The chemical problem at this site is that greasy and polar groups sit close together. The target, a HIT domain-containing protein from Methanomicrobiales, presents prolines, a leucine and aromatic rings beside charged side chains and exposed backbone. A binder has to cover the nonpolar parts without leaving polar groups stripped of water and unpaired.

Target sequence: MLLANDLAYARFDLYPVSPGHLLLIPFRHVASFFEATEAEQAALLSLVHDARRLLDERYAPDGYNIGVNIGAAAGQSVMHLHVHVIPRYVGDMEDPKGGVRGVIPGRRGY

Starting nanobody (VHH): QVQLQESGGGLVQAGGSLRLSCAASGSTSGIFAMGWYRQAPGKQREFVAISWDGGTHYAGSVKGRFTISRDNAKNTVYLQMNSLEPEDTAVYYCNVEVEENEYWGQGTQVTVSA

Numbering runs sequentially along each chain, with no antibody scheme. All structures and binding effects here were computed, so treat them as plausible estimates that nobody measured. Each mutant was built on and compared with the template, meaning the best design up to that point.

## Mutant 1: E99Q

E99Q ranked better than the starting design. This CDR3 residue lay against target L14 both before and after. Glutamine is about the size of glutamate but neutral, so the gain probably came from removing a charge beside a hydrophobic side chain. E99Q became the template.

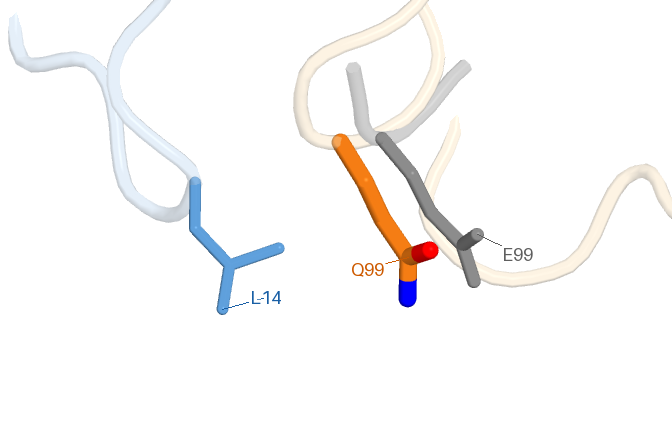
E99Q beside target L14, with the old side chain gray, the new one orange and the target blue. These views use one predicted model apiece and draw its polar contacts as dashes; the text counts only contacts that most of the models share.

## Mutant 2: H57Q

With H57Q, predicted affinity fell sharply. In CDR2, the histidine had hydrogen bonded to the backbone of target Y59 and A60 while resting on Y89. Glutamine kept the A60 bond and the Y89 contact but traded the Y59 bond for one to target D62, and binder F47 picked up A60. Apparently these gains could not replace a rigid ring holding two backbone groups.

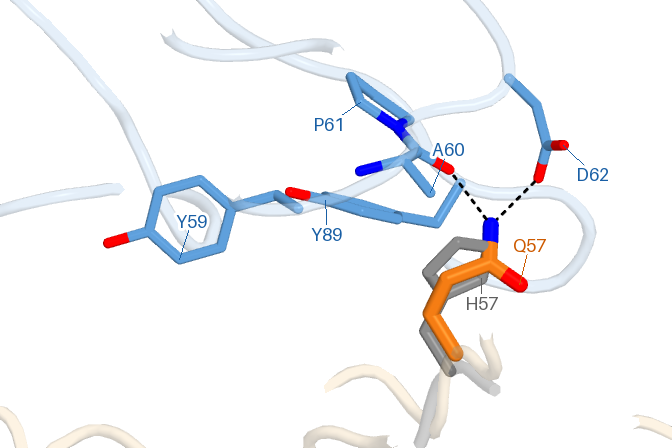
H57Q with target Y59, A60, P61, D62 and Y89.

## Mutant 3: E97M

E97M made the modelled interaction stronger. The CDR3 glutamate had touched target Y59 and hydrogen bonded to it, whereas methionine lay against target F12. A flexible thioether suits an aromatic face and is cheaper to take out of water than a carboxylate, which may have outweighed the lost bond. The template now carried E97M/E99Q.

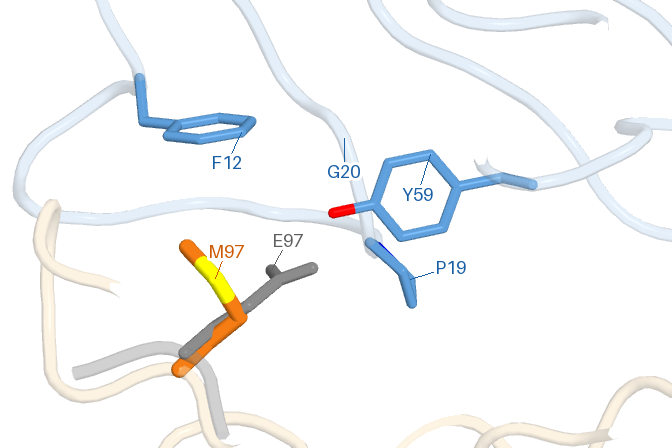
E97M with target F12, P19, G20 and Y59.

## Mutant 4: F32V

The calculation strongly disfavored F32V. The CDR1 phenylalanine had spanned target P16, S18 and P19, but valine reached only P16. Aromatic faces stack well on proline rings, and a short, branched side chain presumably left too much of this loop uncovered.

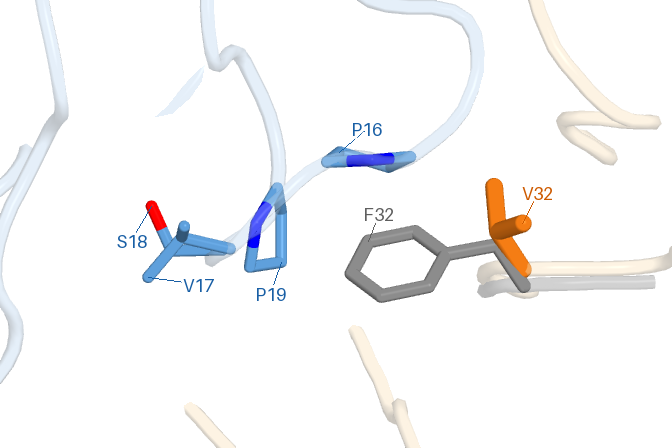
F32V with target P16, V17, S18 and P19.

## Mutant 5: H57K

H57K ranked worse than the template. Lysine kept the bond to the target A60 backbone, leaned on A60 and Y89, and formed a salt bridge with D62, while binder F47 again gained A60. Like glutamine, though, it lost the bond to the Y59 backbone. That shared loss suggests histidine's geometry was worth more than reaching D62.

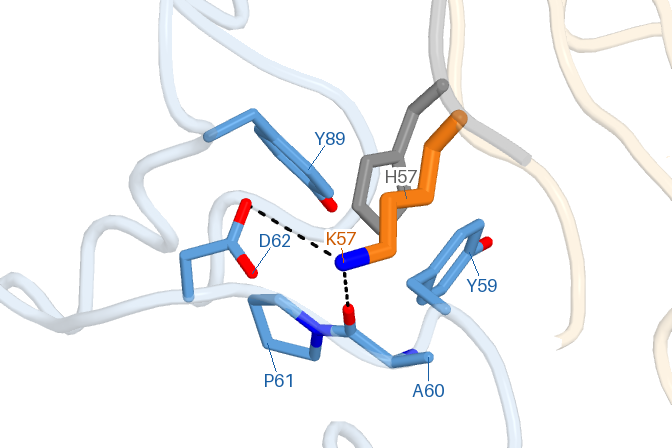
H57K with target Y59, A60, P61, D62 and Y89.

## Mutant 6: F32Q/H57K/Q99M

Predicted affinity dropped steeply for F32Q/H57K/Q99M, and the nanobody docked differently. Binder Q32 left the proline loop for target R11, F12 and L14. K57 moved to target D6 and F27, forming a salt bridge with D6, and M99 touched L14 and Y15. These contacts belonged to another pose, so they said little about each mutation's fit in the original one.

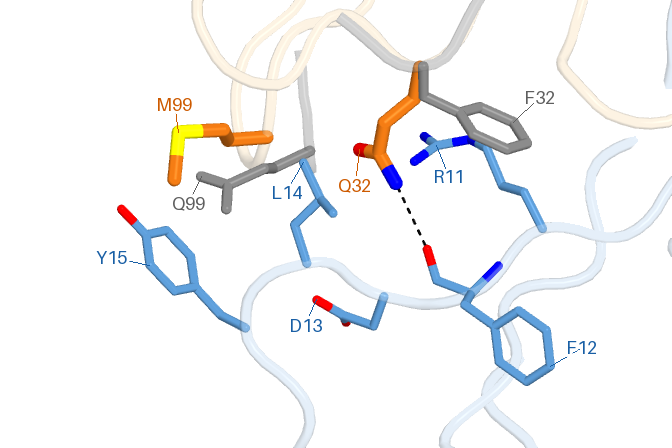
F32Q and Q99M with target R11, F12, D13, L14 and Y15, the old binder laid onto the new pose.

## Mutant 7: E102L

E102L left the modelled interaction much weaker. The CDR3 glutamate had formed a salt bridge with target R58. Leucine settled against target F12 instead, while binder M97 lost F12 and binder F47 lost R58. The mutation seemed to sacrifice a well-placed ion pair just to take over a surface that was already covered.

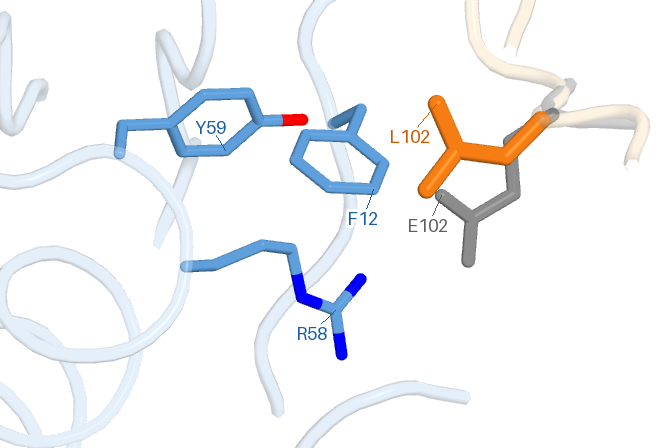
E102L with target F12, R58 and Y59.

## Mutant 8: G54E/M97Y/Q99R

G54E/M97Y/Q99R ranked far worse, and no reliable binding geometry emerged. In the template, binder G54 had grazed target G91 and D92, M97 had covered F12, and Q99 had met L14. An acid near D92 or extra bulk in CDR3 could have been responsible, but the three mutations could not be separated.

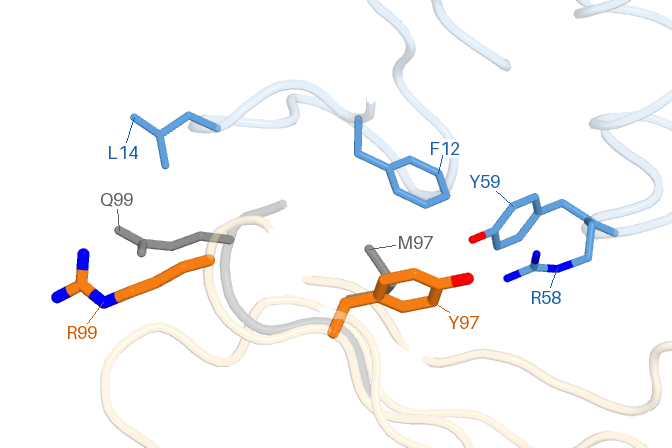
M97Y and Q99R with target F12, L14, R58 and Y59, the mutant laid onto the template's pose.

## Mutant 9: F32L/H57M/E100D

F32L/H57M/E100D was also heavily disfavored, with its placement left uncertain. It removed the ring over the target's proline loop, replaced the histidine with a side chain unable to make the same backbone bonds, and shortened the residue lying on target F12 and L14. This mutant alone could not show which mattered most.

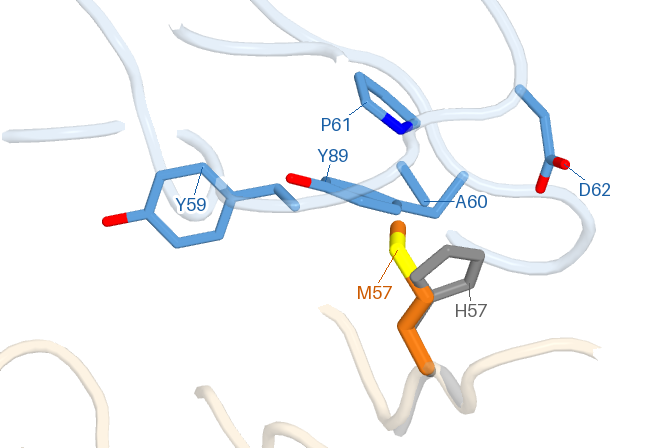
H57M with target Y59, A60, P61, D62 and Y89, the mutant laid onto the template's pose.

## Mutant 10: F32L

F32L on its own lowered predicted affinity greatly and gave no dependable pose. It was therefore enough to account for the previous result, though H57M and E100D were not thereby cleared. Leucine is hydrophobic but has no flat face. Taken with valine, this suggested that target P16, S18 and P19 called for an aromatic ring.

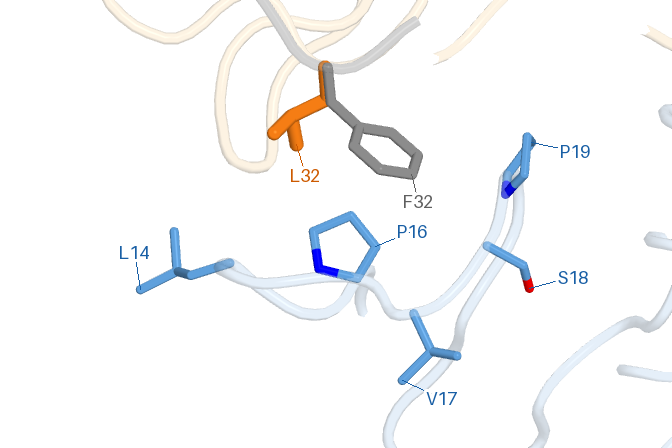
F32L with target L14, P16, V17, S18 and P19.

## Mutant 11: Q99G/E100A/N101D

The calculation favored Q99G/E100A/N101D. Binder Q99 had rested on target L14, whereas glycine only brushed D13, L14 and P16. A100 kept the glutamate's contacts with target F12 and L14, and position 101 had no consistent partner before or after. Moving a charge off the nonpolar patch or freeing the loop backbone may have helped, but no mutation was tested singly. All three joined E97M in the template.

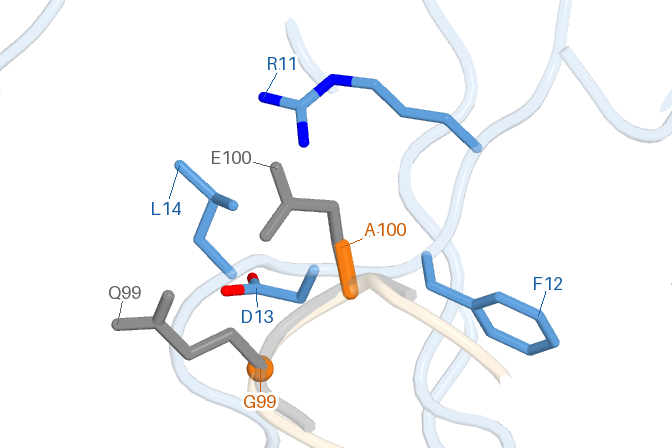
E100A and Q99G with target R11, F12, D13 and L14.

## Mutant 12: F32Y

F32Y weakened the modelled interaction. Tyrosine still covered target P16, S18 and P19 and added a hydrogen bond to the S18 backbone, but binder F47 lost contact with target R58. Accommodating the hydroxyl may have shifted the nanobody a little. The penalty was milder than for valine or leucine, consistent with the ring being important.

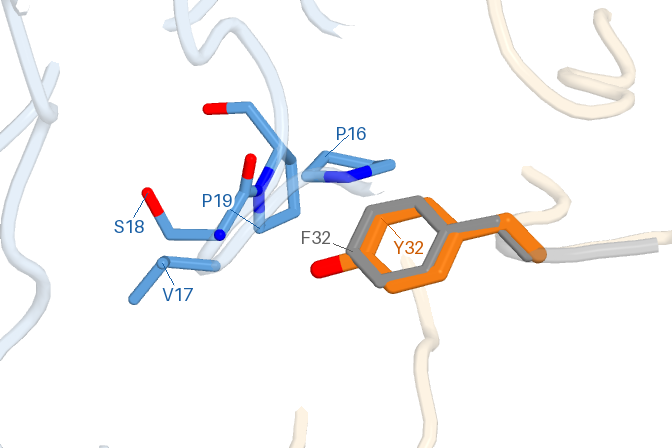
F32Y with target P16, V17, S18 and P19.

## Mutant 13: W52Y

W52Y ranked far below the template. The CDR2 tryptophan had bridged target P19 and Y89, and tyrosine retained only P19. A single ring was probably too small to link the two loops as the fused indole had.

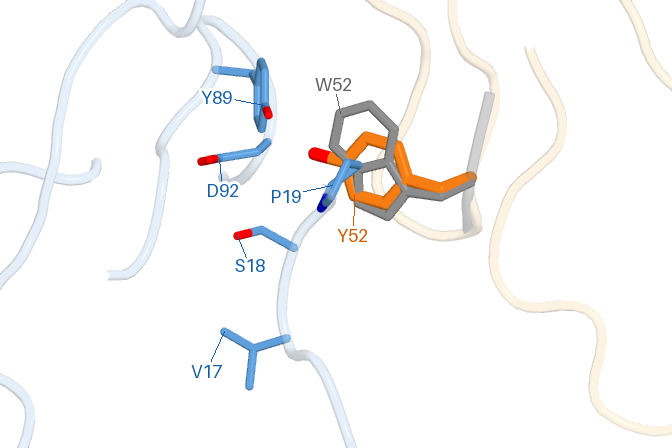
W52Y with target V17, S18, P19, Y89 and D92.

## Mutant 14: I50V

Predicted affinity was essentially unchanged by I50V. In CDR2, isoleucine had touched target P19 and Y59, while valine, one carbon smaller, touched just P19. The Y59 contact seemed to add little from this position. With nothing gained, the template kept I50.

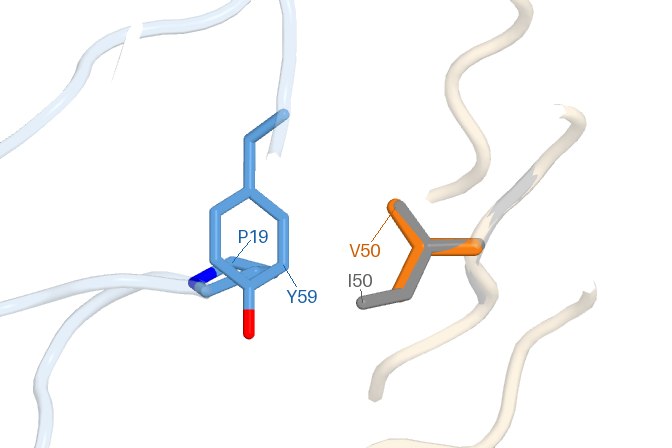
I50V with target P19 and Y59.

## Mutant 15: F32L/G99R/E102D

F32L/G99R/E102D was strongly disfavored and could not be placed with confidence. It put a large cation where glycine had skimmed target D13, L14 and P16, and shortened the acid that paired with target R58. Since F32L had already had this effect alone in an earlier template, little could be concluded about the other two mutations.

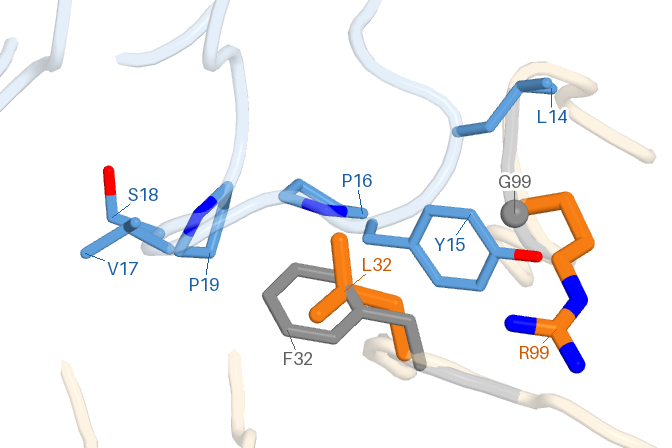
F32L and G99R with target L14, Y15, P16, V17, S18 and P19.

## Mutant 16: H57Q/G99L/E102T

The modelled interaction became far weaker with H57Q/G99L/E102T, again without a trustworthy pose. H57Q had been costly by itself, and threonine at 102 could not form the salt bridge with target R58. Either could have hidden whatever G99L did near target L14.

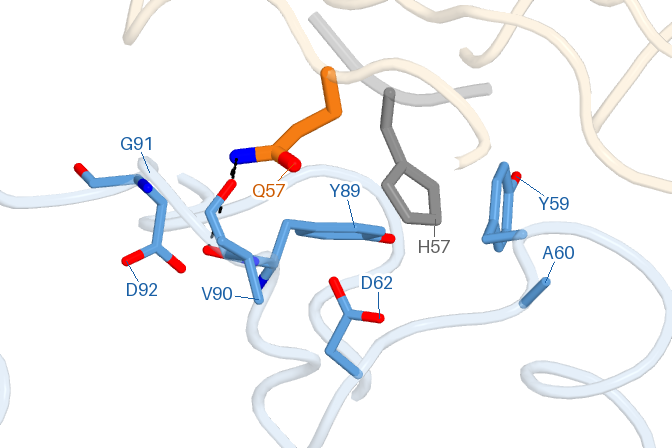
H57Q with target Y59, A60, D62, Y89, V90, G91 and D92.

## What the predictions favor

The best design was mutant 11, which carried E97M/E99G/E100A/N101D relative to the start. It ranked far better than the starting nanobody, and its predicted interface was confident.

Final sequence: QVQLQESGGGLVQAGGSLRLSCAASGSTSGIFAMGWYRQAPGKQREFVAISWDGGTHYAGSVKGRFTISRDNAKNTVYLQMNSLEPEDTAVYYCNVMVGADEYWGQGTQVTVSA

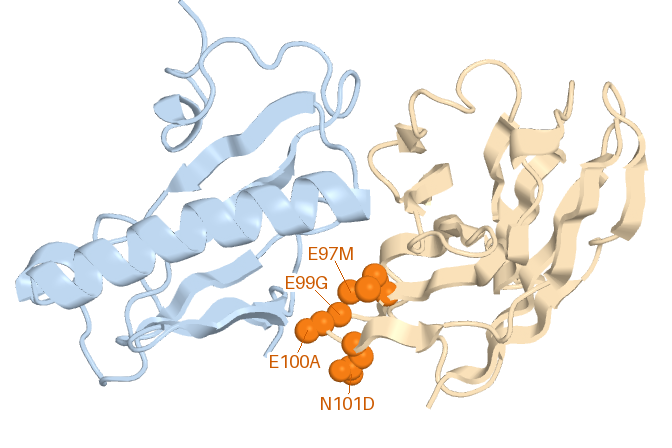
The final complex, with the target pale blue, the binder pale orange and the side chains that differ from the start as orange spheres.

Around the target's proline loop, the predictions favored aromatics of a particular shape: phenylalanine at binder position 32 over P16, S18 and P19, and tryptophan at 52 between P19 and Y89. Position 50 accepted either isoleucine or valine. Framework residues Y37 and F47 met the target's R58 and Y59 region but were never varied.

Two polar contacts appeared worth keeping: binder H57 bonded to the backbone of target Y59 and A60, and binder E102 paired with target R58. Beside target F12 and L14, the predictions favored uncharged CDR3 residues, with methionine at 97 and, as part of a combined change, glycine at 99 and alanine at 100.

The things to avoid, by these predictions, were a non-aromatic residue at 32, a smaller ring at 52, acids at 97 and 99, and trading away the contacts of H57 or E102. A new hydrogen bond or salt bridge did not rescue any mutant that disturbed the fit at 32 or 57.